Designing a nanobody against a DUF6265 domain-containing protein

The target, a DUF6265 domain-containing protein from Cytophagales: MLKLSLSLLLVSLLAKTSFAQEQQQMTQKDFDSLHWILGQWERTNTRSGTSATESWRKVSNNRYEGIGVNTRGSDTTFVEHLRLEFKDQKIVYVADVRENATPIYFRIDEITKNGFISKNPDHDFPKVISYQLNANKMSAIISDGKDKKMAFEFVKRR

The starting nanobody, numbered sequentially like the target: EVQLVESGGGLVQAGGSLRLSCAASGSIISDSIMRWYRQAPGKQRELVASINSRGTTKYVDSVKGRFTISRDNAENTLYLQMNSLKPEDTAVYYCWDLATELSFGEYWGQGTQVTVSS

This is the structural model for those sequences.
Amino acid sequence: MLKLSLSLLLVSLLAKTSFAQEQQQMTQKDFDSLHWILGQWERTNTRSGTSATESWRKVSNNRYEGIGVNTRGSDTTFVEHLRLEFKDQKIVYVADVRENATPIYFRIDEITKNGFISKNPDHDFPKVISYQLNANKMSAIISDGKDKKMAFEFVKRR
Amino acid sequence: EVQLVESGGGLVQAGGSLRLSCAASGSIISDSIMRWYRQAPGKQRELVASINSRGTTKYVDSVKGRFTISRDNAENTLYLQMNSLKPEDTAVYYCWDLATELSFGEYWGQGTQVTVSS
């Protein structure tokens, strides 16, 4: 009876420590694996009369900076400042637009061979941003984590 | 598919007022950053006003105190109240919907003409 109670307590303790360690710890190698995003990308599925680009550059071993630019004809219509940052065993995708008082942070919780998934459950929309490279094409998918999804396709420029 | 239909433009004397409407379908405007743009003859399309999903508004200096951006989430409609109109406000006014709080999904209306006579 006592041995059986001790075994149940041990299983419970392991389960609790498992739940407490839900955060993904990232390494410098994980961040370095994102190097494929560097360069200039051009949207392929824009609406008529609109074009869009996303450009990424390496700022340091721990930081990439990006800029998203939408244009219509010769007019710039939207600019978004982006970052990928590695600090304290975390990688964050950060988006900054003029309408928001502060940047929006999405924590990367999964790195795939040529992709990543980042989340901010507290943001209205999107709550999930994922990027995936397939050959020379990049897909960015945003979602609310449920039924609402939008997909954006890019090809790499020089 | 997201569609934006502007209305409420027209001819008005200087000092007058107009209210522009932008009816949205295929997008939930309460989740979106939305803007009004305008384009005068021979000029580039310029930002006029914006509103984010939380209701925070911003304006270009030339319209501050005269124009008010707002929305009705129940009717899924964006508004631009334009007061103390000047001939310099003459332009085609365009509704713009990002369809998100971040980049990627940009949509435009076809525009409504506003003409302010002196």
């Amino acid at each position: 009876m006592l041995k059986l109670s001790l075994s149940l307590l041990l299983v419970s303790l392991l389960a609790k420590t498992s739940f407490a360690q839900e955060q993904q710890q990232m390494t410098q190698k994980d961040f370095d694996s994102l190097h494929w995003i560097l360069g200039q990308w051009e949207r392929t599925n824009t609406r008529s009369g609109t074009s869009a680009t996303e450009s990424w550059r390496k700022v340091s071993n721990n930081r990439y900076e990006g800029i998203g630019v939408n244009t219509r004809g010769s007019d710039t219509t939207f600019v978004e400042h982006l970052r990928l940052e590695f600090k304290d065993q975390k990688i964050v995708y950060v988006a900054d637009v003029r309408e928001n008082a502060t940047p929006i942070y999405f924590r990367i919780d999964e790195i795939t061979k040529n992709g990543f998934i980042s989340k901010n459950p507290d943001h209205d929309f999107p709550k999930v941003i994922s990027y995936q490279l397939n050959a020379n094409k990049m897909s960015a998918i945003i979602s609310d984590g449920k039924d609402k999804k939008m997909a954006f396709e890019f090809v790499k420029r020089r | 598919e997201v569609q934006l239909v502007e209305s409420g433009g027209g001819l008005v004397q200087a000092g007058g007022s107009l209210r522009l409407s932008c009816a949205a379908s295929g997008s939930i405007i309460s989740d979106s950053i939305m803007r009004w743009y305008r384009q005068a003859p021979g000029k580039q399309r310029e930002l006029v006003a914006s509103i984010n999903s939380r209701g925070t508004t911003k304006y270009v200096d030339s319209v501050k105190g005269r124009f008010t951006i707002s929305r009705d989430n129940a009717e899924n409609t964006l508004y631009l109240q334009m007061n103390s109109l000047k001939p310099e406000d003459t332009a085609v006014y365009y509704c713009w919907d990002l369809a998100t709080e971040l980049s990627f999904g940009e949509y435009w209306g076809q525009g409504t003409q506003v003409t302010v006579s002196s």

Every structure and every change in binding described here is a computed prediction, unconfirmed by measurement.

1. Is mutating the binder's serine 50 to threonine and glutamate 106 to tyrosine a gain, a loss or neutral for binding? A predicted loss. Thr50 still rests against the target's Glu99 but loses serine's hydrogen bond to it. In the CDR3 loop, Tyr106 gives up glutamate's hydrogen bonds to target Asn70 and Thr77, and the binder shifts. The missing polar contacts probably matter, and the starting design remains the parent sequence.

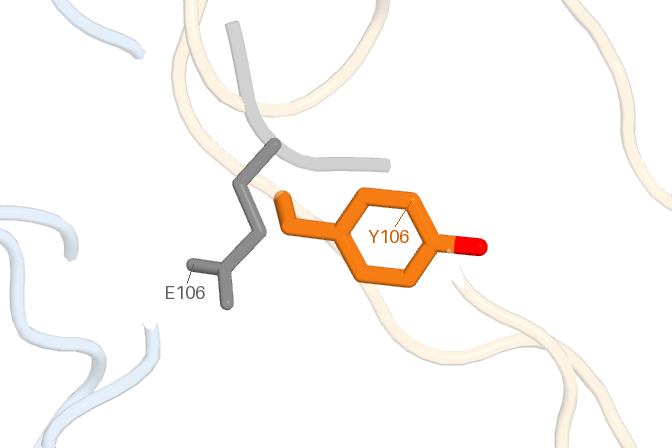
Glutamate 106 to tyrosine, with the old binder overlaid on the new pose; close-ups show old side chains in gray, new in orange and target residues in blue, though none is near enough here. In every panel, a dashed line is a polar contact in that particular model; some don't hold up in repeat predictions, and the text doesn't count them.

2. How would binding shift if the binder took on serine 103 to glycine and glycine 105 to aspartate? It would probably strengthen. Gly103 surrenders hydrogen bonds to the target's Glu80, but Asp105 forms a salt bridge with target Arg43 and lies against Phe152. The new charge pair may outweigh what is lost. Both mutations enter the parent sequence.

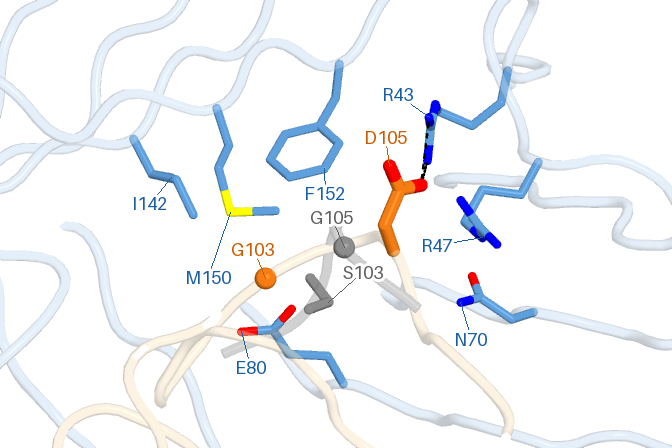
Serine 103 to glycine and glycine 105 to aspartate, near target Arg43, Glu80 and Phe152.

3. Does binding go up, down or stay flat after aspartate 105 to glycine and glutamate 106 to leucine? Far down, by prediction, with no reliable pose. Neither replacement can supply the salt bridge to target Arg43 or the side-chain hydrogen bond to Thr77. Since the starting design managed with Gly105, suspicion falls on leucine, or on removing both acids together. The parent sequence stays.

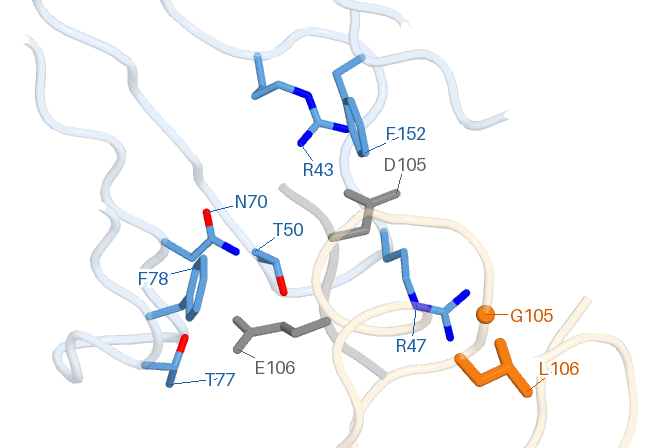
Aspartate 105 to glycine and glutamate 106 to leucine, overlaid on the earlier pose near target Arg43, Asn70 and Thr77.

4. Would you call serine 53 to glutamate with alanine 99 to serine a gain, a loss or neutral? A large computed loss, and the binder cannot be placed with confidence. Its Ser53, in CDR2, has no stable contact to lose, and Ala99 only grazes the target's Phe125, Lys148 and Met150. The contacts do not explain this result, and neither mutation is kept.

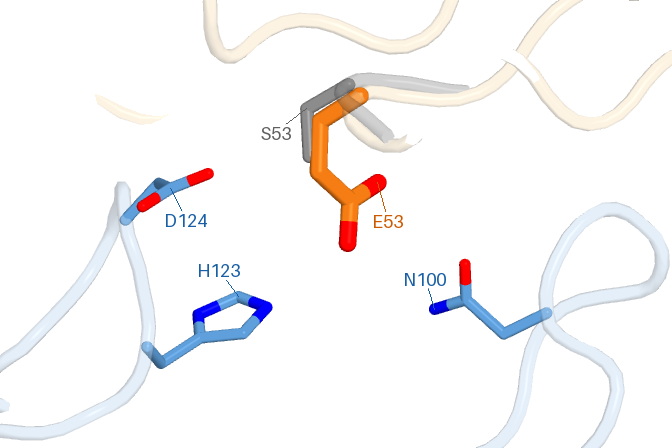
Serine 53 to glutamate, overlaid on the earlier pose near target Asn100, His123 and Asp124.

5. What would happen to binding with threonine 100 to methionine and tyrosine 107 to asparagine? It would likely weaken sharply, and the pose becomes uncertain. In the parent sequence, Thr100 nestles against the target's Phe125, Ile142 and Met150, while Tyr107 lies on Arg47. Methionine may be too long for the first site, or asparagine too small for the second. The variant is dropped.

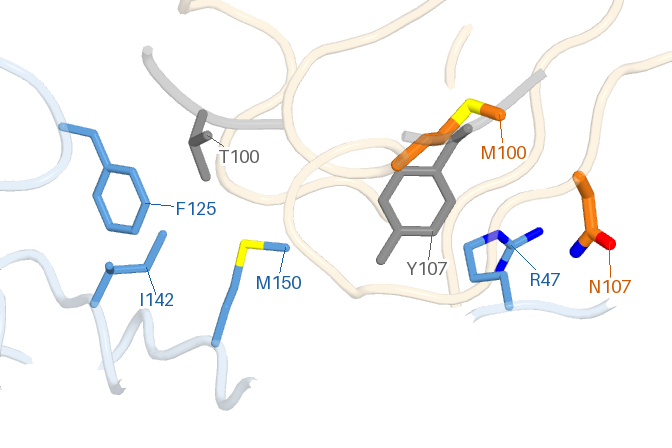
Threonine 100 to methionine and tyrosine 107 to asparagine, overlaid on the earlier pose near target Arg47, Phe125, Ile142 and Met150.

6. Up, down or flat after serine 50 to aspartate and asparagine 52 to tyrosine? Down, the model says. Both original CDR2 residues hydrogen-bond to the target's Glu99, and Asn52 also bonds to Asn100. Tyr52 keeps only packing, while Asp50 loses steady contact, perhaps repelled by the glutamate. The parent sequence is unchanged.

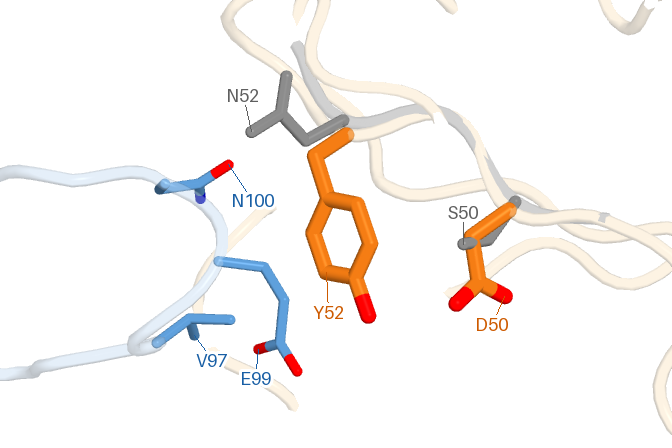
Serine 50 to aspartate and asparagine 52 to tyrosine, with the old binder overlaid, near target Val97, Glu99 and Asn100.

7. Gain, loss or neutral for aspartate 31 to glutamate and phenylalanine 104 to glycine? A predicted gain. In CDR1, Glu31 preserves the salt bridge to target Lys148. Gly104 sheds the ring's packing against target Ala140 and Phe152 but keeps its backbone hydrogen bond to Asn70. Nearby, the backbones of binder residues 103 and 106 gain hydrogen bonds to target Glu80 and Arg47, suggesting that a more flexible loop settles better. Both mutations are carried forward.

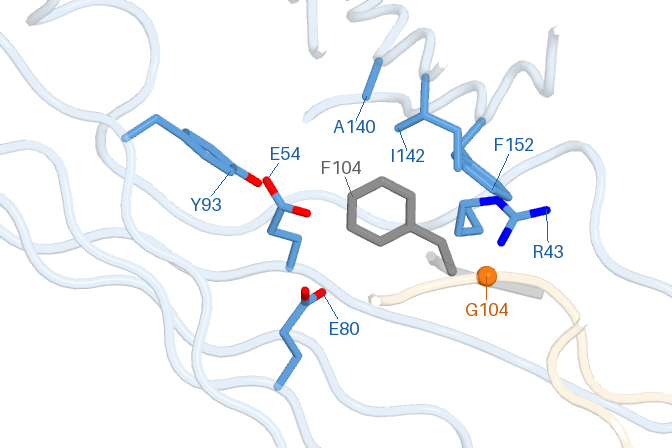
Phenylalanine 104 to glycine, near target Arg43, Ala140 and Phe152.

8. How would binding respond to tryptophan 96 to tyrosine and leucine 102 to tyrosine? It would probably fall a long way. Tyr102 retains leucine's contacts with the target's Ala95, Phe106 and Pro126 and adds a hydrogen bond to His123. Tyr96, however, loses tryptophan's packing on target Phe78. That loss or the extra bulk at 102 could be responsible, and the parent sequence stands.

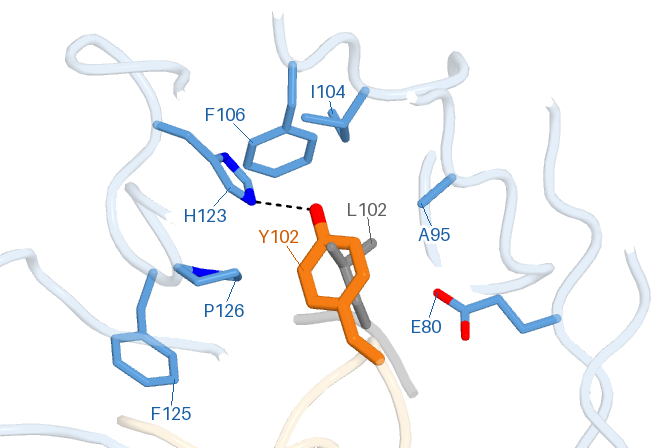
Leucine 102 to tyrosine, near target Ala95, Phe106, His123 and Pro126.

9. Is binding up, down or flat with alanine 99 to proline and leucine 102 to glycine? Down, as modelled. Pro99 gains packing against the target's Met150, but Gly102 vacates the patch formed by Ala95, Phe106 and Pro126. Leaving that surface uncovered plausibly costs more than proline adds. Neither mutation is retained.

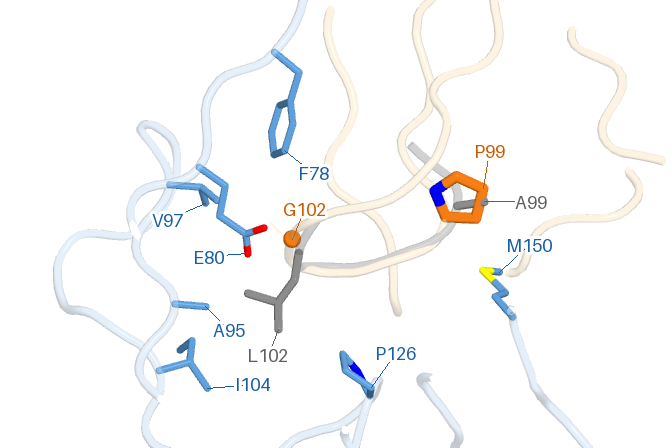
Alanine 99 to proline and leucine 102 to glycine, near target Ala95, Pro126 and Met150.

10. Does threonine 100 to tyrosine with glutamate 106 to threonine count as a gain, a loss or neutral? A large predicted loss. Tyr100 touches the same hydrophobic residues as before. Thr106 loses the hydrogen bonds to the target's Arg47, Asn70 and Thr77, again suggesting that this position needs a carboxylate, though crowding at 100 may contribute. The parent sequence holds.

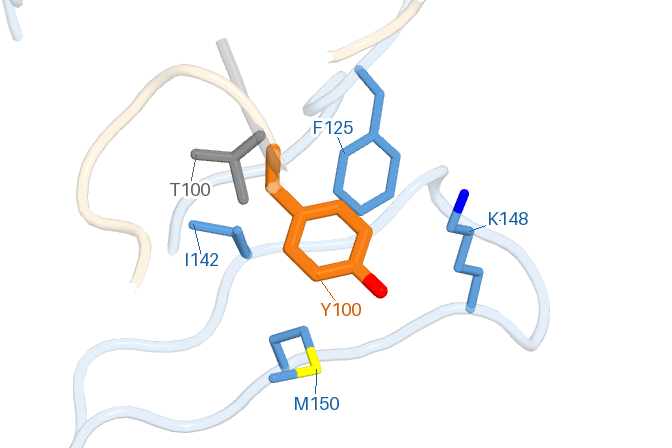
Threonine 100 to tyrosine, near target Phe125, Ile142 and Met150.

11. Where would lysine 58 to aspartate and glutamate 101 to leucine take binding? It would likely weaken greatly. Asp58 cannot donate lysine's hydrogen bond to the backbone of target Arg98. Leu101 abandons hydrogen bonds with the target's His123 and Phe125 for the hydrophobic patch around Phe106, and the whole binder moves. The new packing apparently cannot replace those polar anchors, and the variant is set aside.

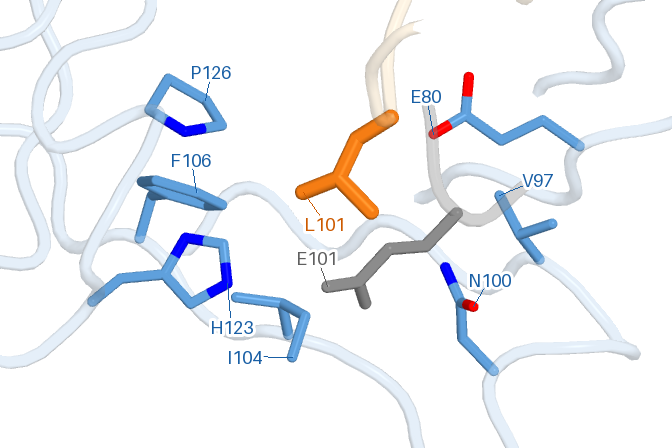
Glutamate 101 to leucine, with the old binder overlaid, near target Ile104, Phe106, His123 and Pro126.

12. Up, down or flat for leucine 98 to tyrosine and threonine 100 to proline? Steeply down in the prediction, which finds no trustworthy pose. The binder's Leu98 normally sits against target Phe78, and Thr100 against Phe125. A larger ring may not fit, and proline may restrict the loop's shape. The parent sequence carries on.

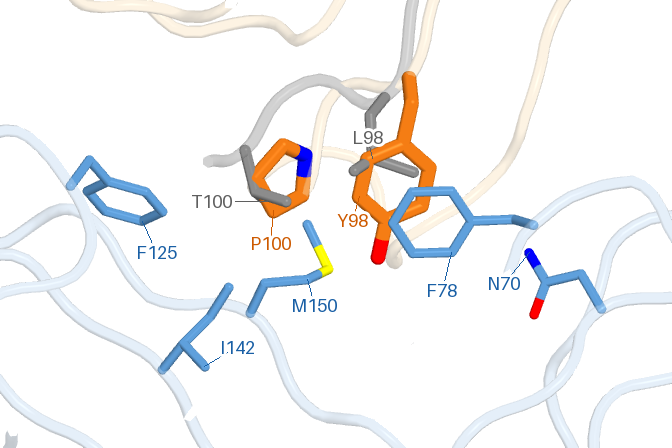
Leucine 98 to tyrosine and threonine 100 to proline, overlaid on the earlier pose near target Phe78 and Phe125.

13. Is leucine 102 to asparagine with glutamate 106 to aspartate a gain, a loss or neutral? A large predicted gain. Asn102, similar in size to leucine, still covers the target's Ala95 and Phe106 and adds a hydrogen bond to Glu80. The shorter Asp106 keeps the bonds to target Arg47, Asn70 and Thr77. Binder Thr100 loses some packing, so a better polar fit is the likely benefit, though neither mutation is tested alone. Both join the parent sequence.

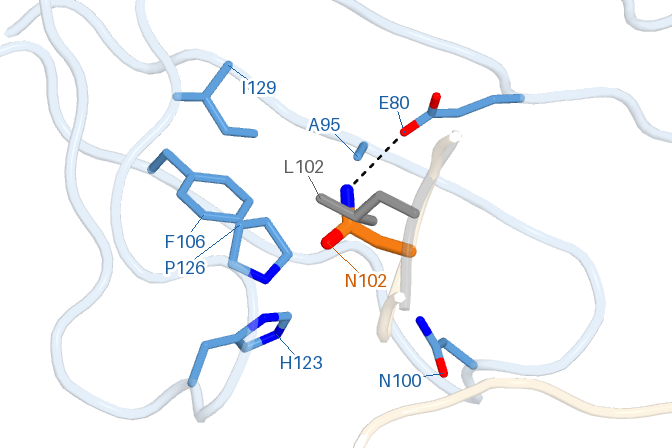
Leucine 102 to asparagine, near target Glu80, Ala95 and Phe106.

14. How would binding shift with lysine 58 to glutamine and leucine 98 to phenylalanine? It would probably weaken severely, and no convincing pose emerges. The mutations replace the lysine that bonds to target Arg98's backbone and the leucine that meets Phe78. Glutamine may lack the reach, or phenylalanine may crowd the site. Neither is adopted.

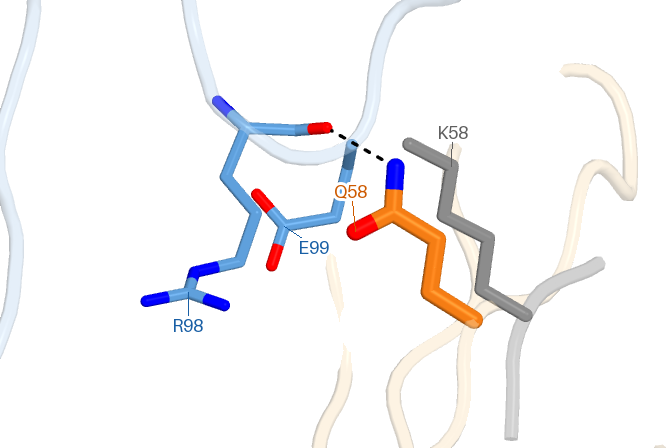
Lysine 58 to glutamine, near target Arg98 and Glu99.

15. Does binding go up, down or stay flat after leucine 98 to arginine and alanine 99 to tryptophan? Far down, as computed. The binder shifts, position 98 loses its contact with target Phe78, and neither new side chain finds a steady partner. Charge and bulk both seem poorly suited to this stretch of CDR3. The parent sequence remains.

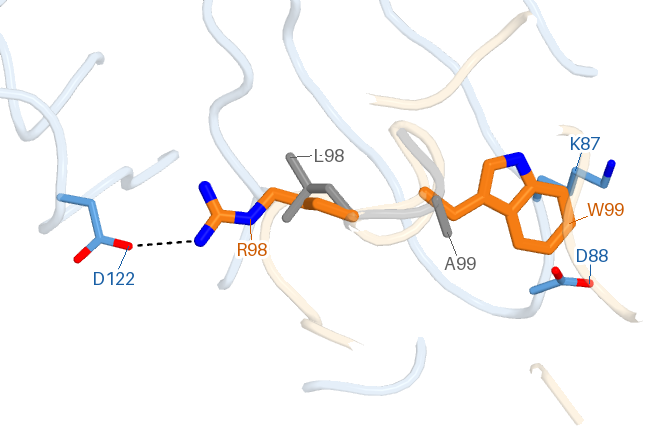
Leucine 98 to arginine and alanine 99 to tryptophan, with the old binder overlaid, near target Lys87, Asp88 and Asp122.

16. Gain, loss or neutral for arginine 54 to glycine and aspartate 105 to serine? A large predicted loss, without a dependable pose. Binder Arg54 only brushes the target's Asp122 and His123, whereas Asp105 by now forms salt bridges with Arg43 and Arg47. Uncharged serine cannot replace these, which is the likelier cause. The variant is not kept.

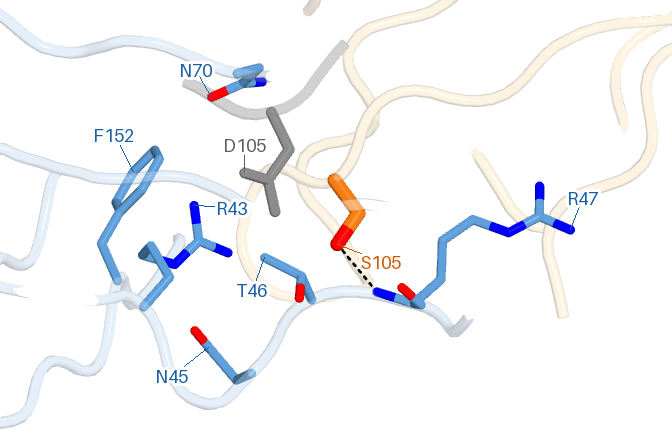
Aspartate 105 to serine, near target Arg43, Arg47 and Phe152.

The best design is variant 13, which has a confidently modelled interface and is predicted to bind far better than the start: EVQLVESGGGLVQAGGSLRLSCAASGSIISESIMRWYRQAPGKQRELVASINSRGTTKYVDSVKGRFTISRDNAENTLYLQMNSLKPEDTAVYYCWDLATENGGDDYWGQGTQVTVSS

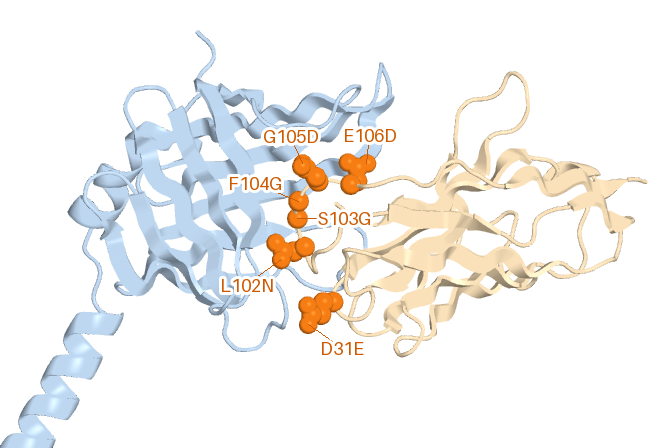
The final complex, with the target pale blue, the binder pale orange and side chains that differ from the start as orange spheres.

What does this target want from a binder? The predictions favor a CDR3 with flexible glycines at 103 and 104, followed by acids: Asp105 for the target's Arg43 and Arg47, and Asp106 for Asn70 and Thr77. Position 102 suits a medium-sized polar side chain that covers target Ala95 and Phe106 while bonding to Glu80. They also favor keeping Trp96 and Leu98 against target Phe78, compact Thr100 and hydrogen-bonding Glu101 beside Phe125, and Tyr107 on Arg47.

Outside CDR3, the favored designs have an acid at 31 facing target Lys148, Arg35 paired with Glu99, and Ser50, Asn52 and Lys58 donating hydrogen bonds to the target's loop from Arg98 to Asn100. Because the mutations come in pairs, each preference is an inference, but the predictions argue against enlarging binder positions 98 to 100, removing the acids at 101, 105 or 106, and placing acids at 50 or 58 near the target's Glu99.